Engineer: The target is a DUF4145 domain-containing protein from the Telluria group.

Target sequence: MGGMRPDLLPDQQWKLMLGSFIHEFSRLEAHVFILCARSIGTDDTRKLTFGKRLDRIKASLKQQSPANSEGMLGLLREARGLAEFRNGLLHNTAFHGMGGSAPQMEEMEARLQQLELLLDALALA

Starting antibody Fv, with heavy (HC) and light (LC) chains each numbered sequentially: VH: EVQLVESGGGLVQPGGSLRLSCAASGFTISGYNIHWVRQAPGKGLEWVARIRVEFSLTRYADSVKGRFTISADTSKNTAYLQMNSLRAEDTAVYYCARNLVVRRVSTLGLGYWGQGTLVTVSS VL: DIQMTQSPSSLSASVGDRVTITCRASQDISMANINLLAWYQQKPGKAPKLLIYWASSLQSGVPSRFSGSGSGTDFTLTISSLQPEDFATYYCQQTYSLRWTFGQGTKVEIK

Folding the sequences together gives this model.
Amino acid sequence: MGGMRPDLLPDQQWKLMLGSFIHEFSRLEAHVFILCARSIGTDDTRKLTFGKRLDRIKASLKQQSPANSEGMLGLLREARGLAEFRNGLLHNTAFHGMGGSAPQMEEMEARLQQLELLLDALALA
Amino acid sequence: EVQLVESGGGLVQPGGSLRLSCAASGFTISGYNIHWVRQAPGKGLEWVARIRVEFSLTRYADSVKGRFTISADTSKNTAYLQMNSLRAEDTAVYYCARNLVVRRVSTLGLGYWGQGTLVTVSS
Amino acid sequence: DIQMTQSPSSLSASVGDRVTITCRASQDISMANINLLAWYQQKPGKAPKLLIYWASSLQSGVPSRFSGSGSGTDFTLTISSLQPEDFATYYCQQTYSLRWTFGQGTKVEIK
């Protein structure tokens, strides 16, 4: 915590935001894993992609408590969108700072905000 | 105890400059967003600027963009607002504030506020 | 930017009255069905105090007579039984965008 943070170049800021997004996304993955494993067990959950884990949780919520599940279903939709963003991001990261198709800093910040909102909602729920 | 203390306000002529400081205690600013919010005499609150300290990522209201610069010095646990090309309409009490929870990008709002410092821009 | 419009600009009320203040956003400010709106109270000469976040979640230490409701673009702060310490100015604020904006404020005065 010692020094003044130096002014970051836009490329360095983008890479730091990327790292933060990936780190926070792994926390979301852990929550999704646990929810899915409650339904189908740990071993079967390991065999699924993140998207398929979301599908299983969605199906379980609709079966058990459709009236109480509206908020959680909204969170699952947002989580799927973030996973799609991550997948596109990993494909395009090599071109950032060179005028490629990587997301702009504003979009990175917005997606990190969305991700942190989901994590807060899961923690406070 | 979380505290924020603003300083650096005063009387300045139009076109002049001031630097405001926001000294933080009871928490480490690197994990938070620091905002400046101002209030002209008898008027409402106006959001001015924010820094996400970890990223050095800044945003400004259109009314101050190009004239004001927000920054932070984590070694002094202090945020700053450099105000240049000051105008009469910049006259206000300037508050610094912190987001409610430990989040790099928080959506909960401003949970902690300083007591403000008065900036008067007058000939 | 997202414009936040409060009404009324001011009101006069007596202790014990039910007070309702509205706030309208120029666009939907929800994400994941969470409404990203905060309410603040400000007394003269003092810094604002956060009352409510996410439109309806009461901040710790805030009396239960304060409540928030609404969704999408239209929001309401309610004080169920006005107390002497509640005479203040109230502000809404969106926390949805990367640049935050406040409403113009509503002054609650003693009748």

Analyst: All structures and binding effects here are predicted from computed models, not measured.

Engineer: I'm tempted to drop HC F55I with LC Y96A. Would that mean missing a better binder?

Analyst: No, predicted binding is about the same, so the parent sequence stays. HC I55 still packs against target L16 and M17, but loses phenylalanine's contacts with target S20 and L112 and its backbone hydrogen bond to Q13. LC A96 keeps the bond to target Q113, which uses the binder's backbone and needs no ring.

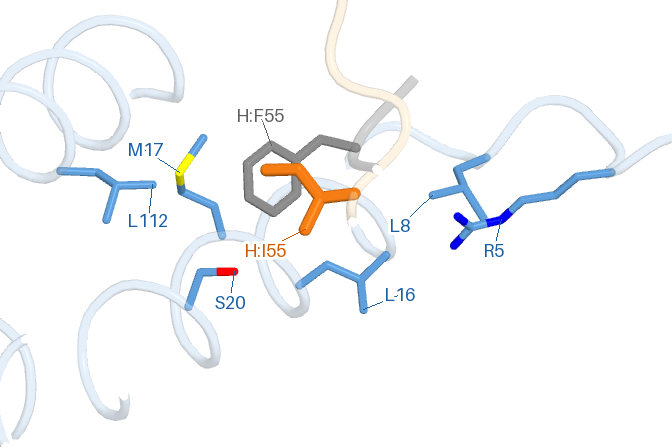
HC F55I is shown near target L16, M17, S20 and L112, with the old side chain gray, the new one orange and target residues blue. Only one of the repeated predictions is pictured each time, with dashes for its possible hydrogen bonds; the text follows the consensus of the predictions, so the two can differ.

Engineer: Is HC L57Q with LC L98W predicted to improve on the parent sequence?

Analyst: No, it is a large predicted step backward. HC L57 packs against target M105 and E109, whereas glutamine rests on target M17 and hydrogen-bonds to E109. LC L98 lies against target E106 and E109, but the bulkier tryptophan finds no stable contact. The salt bridge from HC R103 to target D120 also goes. Either change could be responsible.

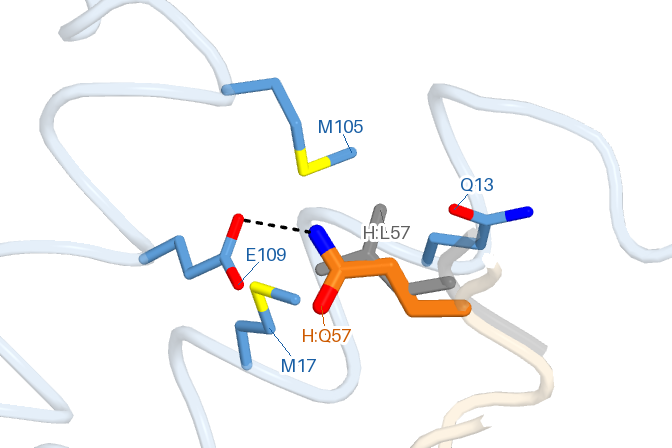
HC L57Q is shown with target Q13, M17, M105 and E109.

Engineer: How does HC R52G with HC S56N alter recognition of the target?

Analyst: Predicted recognition worsens. Glycine removes HC R52's packing and salt bridge with target E109. HC N56 trades a backbone hydrogen bond to target Q13 for a bond to target D7. The lost charge pair is a plausible cause, though this variant doesn't isolate it.

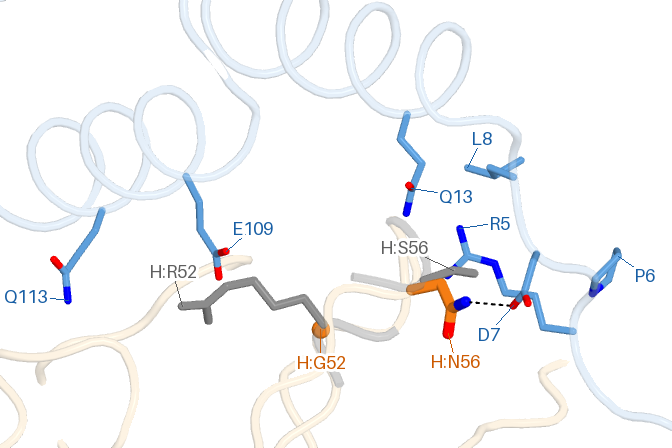
HC R52G and S56N are shown with target D7, Q13 and E109.

Engineer: What's the likely effect of HC R103L with HC R104T?

Analyst: A large predicted loss in binding. In the parent sequence, these CDR-H3 arginines form salt bridges, HC R103 with target D120 and HC R104 with target E24. Leucine only grazes target R27, and threonine has no lasting contact. The binder also shifts, separating HC R50 from target E109, which suggests the arginines help anchor its position.

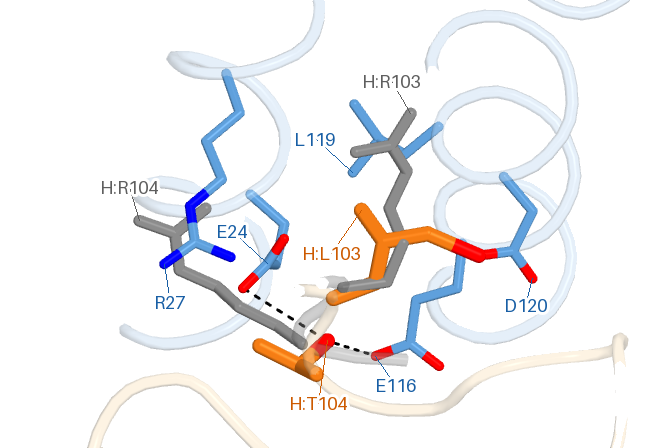
HC R103L and R104T are shown near target E24, R27 and D120, with the old binder overlaid on the new pose.

Engineer: How does binding shift, if at all, with HC F55I alone?

Analyst: It doesn't shift appreciably in the prediction. This CDR-H2 position again keeps only its packing against target L16 and M17. Covering those two hydrophobic side chains may be its main job, and isoleucine can do that.

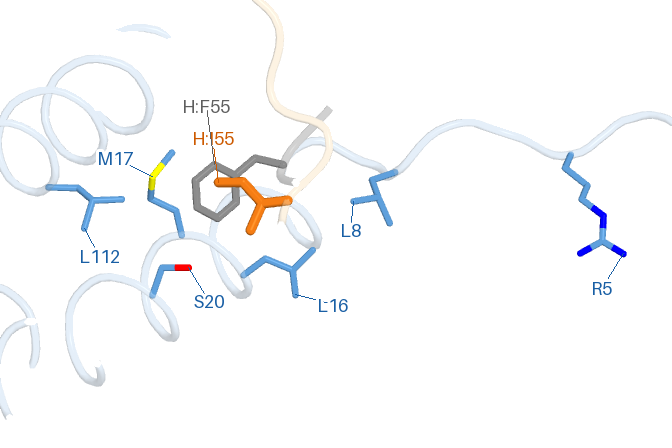
HC F55I is shown with target L16, M17, S20 and L112.

Engineer: Does HC S56G weaken binding?

Analyst: No, modelled binding looks unaffected. Serine bonds to target Q13 through its backbone, and glycine does the same. New contacts appear elsewhere with target G3 and R5, without a net benefit.

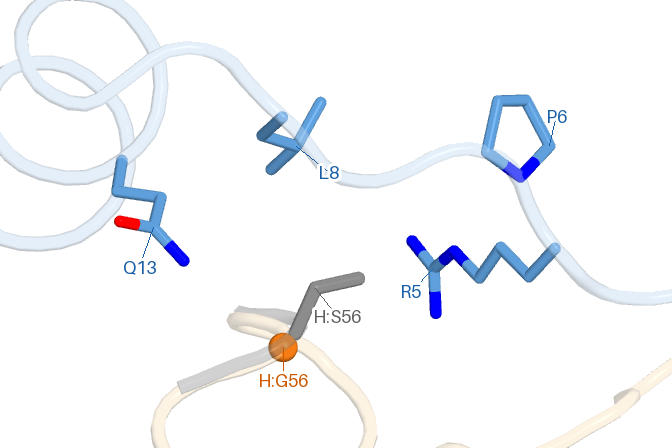
HC S56G is shown with target R5, P6, L8 and Q13.

Engineer: Would dropping HC V53E from the panel mean missing a better binder?

Analyst: No, it is expected to bind about the same. Valine only brushes target R5, and glutamate does no more, despite the opposite charge. Elsewhere, HC S56 gains a hydrogen bond to target R5, while HC R103 loses its salt bridge with target D120.

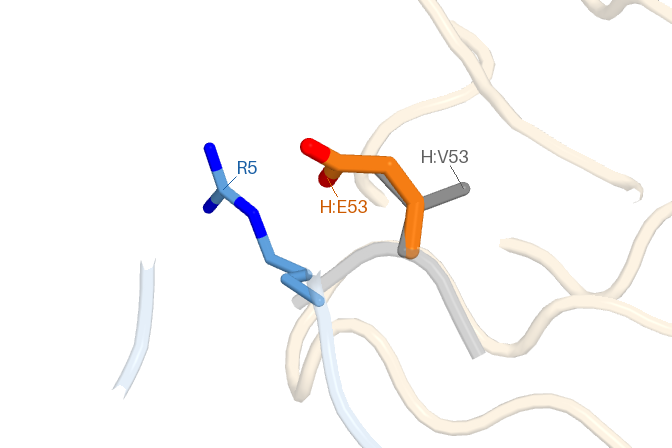
HC V53E is shown with target R5.

Engineer: Is HC E54K an improvement on the parent sequence?

Analyst: Yes, a predicted improvement, and it becomes the parent sequence. Glutamate's backbone bonds to target R5, whereas lysine makes only glancing contact with target L8, L16 and S20. Farther away, HC V105 and LC A32 gain packing against target L117 as LC W54 loses it, and LC N33 bonds to the backbone of target G71. Positive charge may suit this acid-rich site, but the lysine's own contacts don't explain the gain.

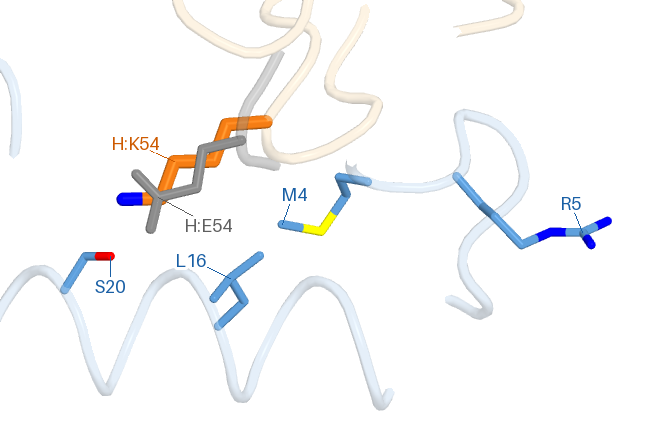
HC E54K is shown with target M4, R5, L16 and S20.

Engineer: How does HC L57R with LC A32Y alter recognition?

Analyst: Predicted recognition worsens sharply. In the parent sequence, HC L57 sits against target M17 and E109, while LC A32 tucks against target L117 and L118 and bonds through its backbone to E78. Larger side chains might crowd either spot, but the variant can't be placed reliably, so its contacts are unknown.

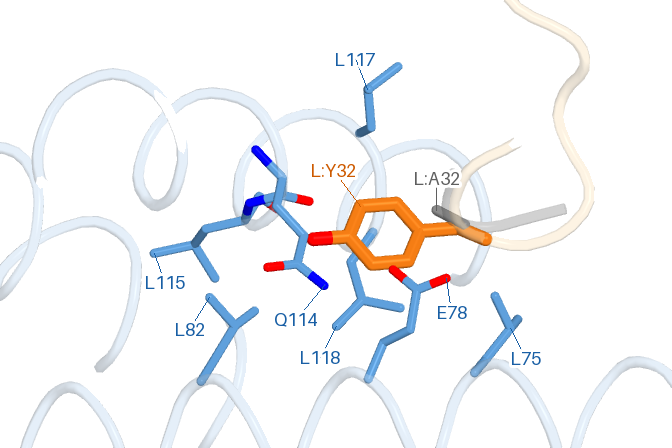
LC A32Y is shown near target E78, L117 and L118, with the variant overlaid on the parent's pose.

Engineer: What's the likely effect of HC S56D?

Analyst: No real change in predicted binding. Aspartate keeps the backbone bond to target Q13, packs against target L8 and bonds to that residue's backbone. It also sits near the negative target D7, where repulsion may cancel those gains.

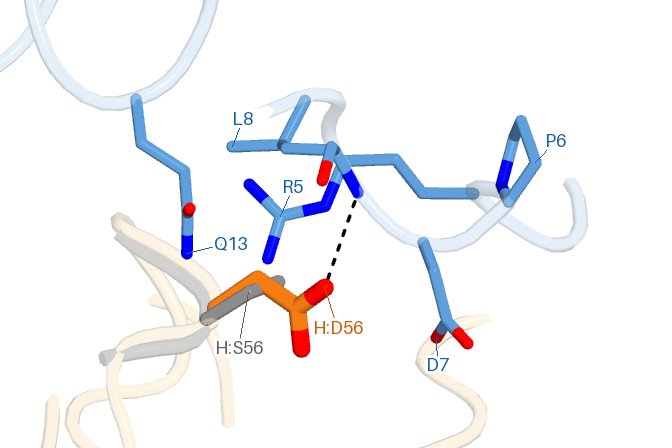
HC S56D is shown with target D7, L8 and Q13.

Engineer: Does binding shift with HC F55N?

Analyst: It shifts far downward in the prediction. Asparagine hydrogen-bonds to target S20, but gives up the backbone bond to target Q13 and all of phenylalanine's packing. Isoleucine also loses that bond, yet keeps target L16 and M17 covered and is tolerated. That points to the hydrophobic contact as the important loss.

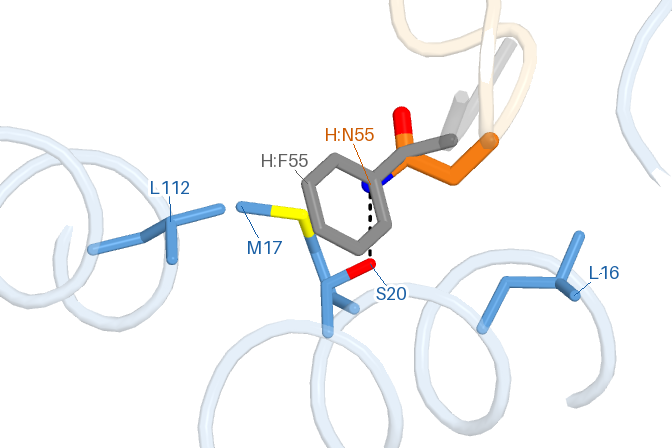
HC F55N is shown near target L16, M17 and S20, with the old binder overlaid on the new pose.

Engineer: Does HC R104G weaken binding?

Analyst: Yes, predicted binding falls steeply. HC R104 forms a salt bridge with target E24, despite lying near the positive target R27. With glycine, no dependable binding arrangement emerges. This single change shows that the position matters, perhaps through the salt bridge, perhaps also because glycine loosens the loop.

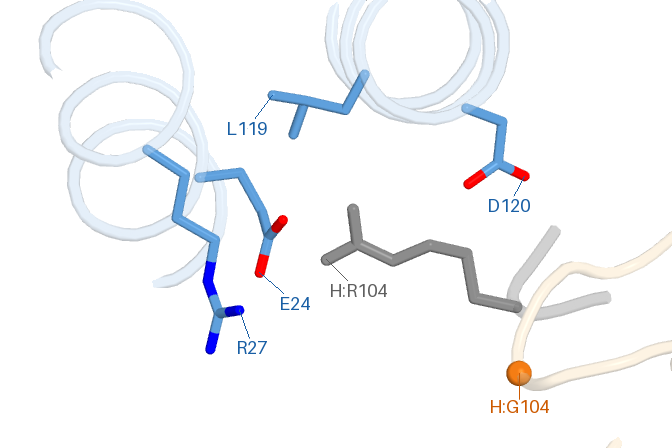
HC R104G is shown near target E24 and R27, with the variant overlaid on the parent's pose.

Engineer: If I drop LC L36K, do I miss a better binder?

Analyst: No, computed binding is about the same. Lysine packs against target L117 as leucine does, probably using the hydrocarbon stretch of its side chain. LC W54 regains contact with target L117, while HC V105 loses its packing against target E116.

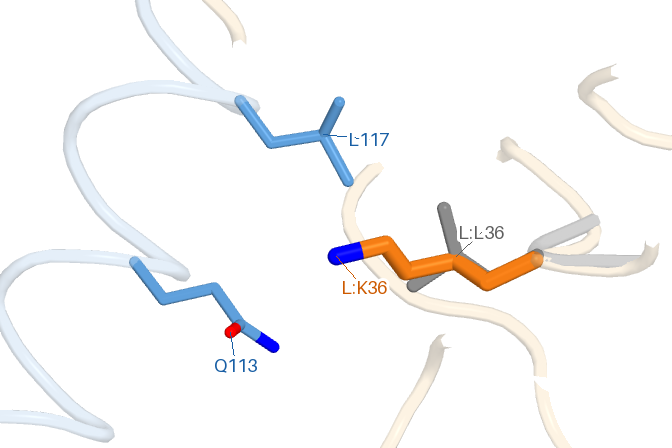
LC L36K is shown with target Q113 and L117.

Engineer: Is HC S56K predicted to improve on the parent sequence?

Analyst: No, the predictions are roughly equal. Lysine adds packing against target L8 and retains the backbone bond to target Q13. Glycine, aspartate and lysine all match serine here, so the backbone seems to matter more than the side chain.

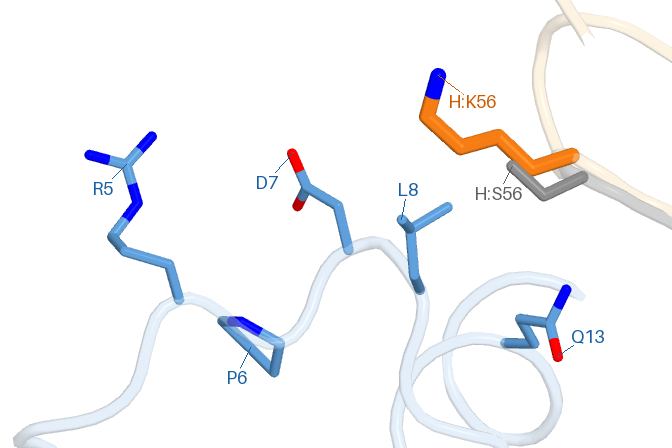
HC S56K is shown with target D7, L8 and Q13.

Engineer: How does HC F55Y with HC N99E alter recognition?

Analyst: Predicted recognition improves, and both changes join HC E54K in the parent sequence. Tyrosine keeps phenylalanine's packing against target L16 and M17 and its backbone bond to Q13. It loses target L112 but hydrogen-bonds to S20, so it supplies the polar contact seen with asparagine while still covering the hydrophobic patch. HC V53 and D73 also gain bonds to target R5 and M4, respectively. HC position 99 has no consistent target contact before or after, but it could influence CDR-H3 indirectly, so neither change gets sole credit.

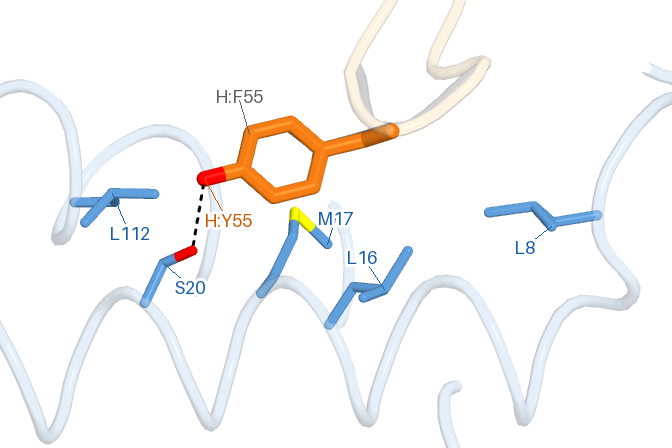
HC F55Y is shown with target L16, M17, S20 and L112.

Engineer: What's the likely effect of HC T28S with HC V105T?

Analyst: No real change is predicted, so the parent sequence stays. Neither residue at HC position 28 makes lasting contact with the target. HC T105, similar in shape to valine, keeps the packing against target L117 and D120 and adds a backbone bond to D120. Meanwhile, HC R103 loses its salt bridge to that aspartate, possibly offsetting the gain.

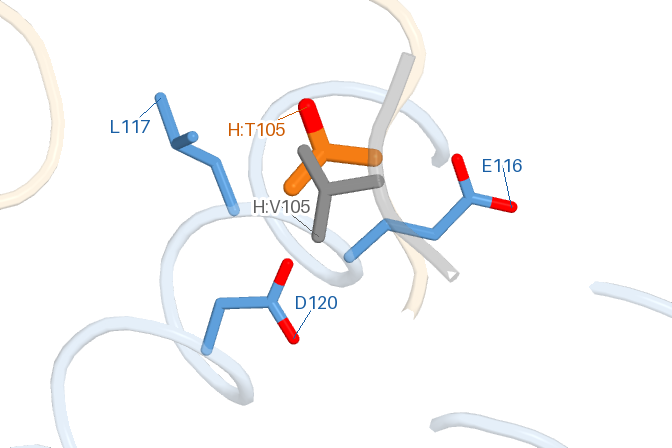
HC V105T is shown with target E116, L117 and D120.

Engineer: Which design comes out best overall?

Analyst: The one carrying HC E54K, F55Y and N99E. It is predicted to bind far better than the starting design, and its interface is modelled with confidence.

Final sequence: VH: EVQLVESGGGLVQPGGSLRLSCAASGFTISGYNIHWVRQAPGKGLEWVARIRVKYSLTRYADSVKGRFTISADTSKNTAYLQMNSLRAEDTAVYYCARELVVRRVSTLGLGYWGQGTLVTVSS VL: DIQMTQSPSSLSASVGDRVTITCRASQDISMANINLLAWYQQKPGKAPKLLIYWASSLQSGVPSRFSGSGSGTDFTLTISSLQPEDFATYYCQQTYSLRWTFGQGTKVEIK

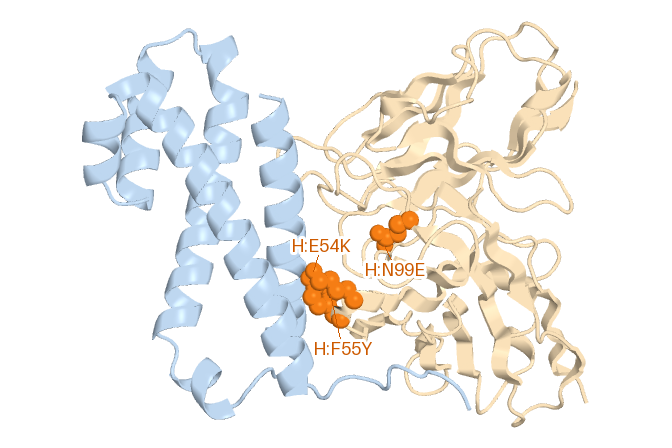
The whole final complex is shown with the target pale blue, the binder pale orange and the side chains of HC E54K, F55Y and N99E as orange spheres.

Engineer: What does this target want from a binder?

Analyst: The predictions favor positive side chains facing the acidic residues on its helices. HC R50, R52 and R59 converge on target E109, HC R103 pairs with target D120, and HC R104 pairs with target E24. Among these, only HC R104 has its importance shown by a single change. Lysine is also preferred to glutamate at HC 54, though it forms no salt bridge.

At HC 55, they favor a side chain that covers target L16 and M17. Isoleucine and phenylalanine both serve, and the best design has tyrosine, which also bonds to target S20, together with HC E99. More packing comes from HC V105 and LC M31, A32, I34 and L36 around target L117, and from HC L57 and LC L98 against target E109. HC 56 and LC 96 bond through their backbones and appear tolerant of substitution.

The predictions argue against removing the interface arginines or putting a small polar residue at HC 55. They also discourage replacing HC L57 with a polar or charged residue while adding a bulky aromatic at LC 32 or 98, although those effects can't be separated.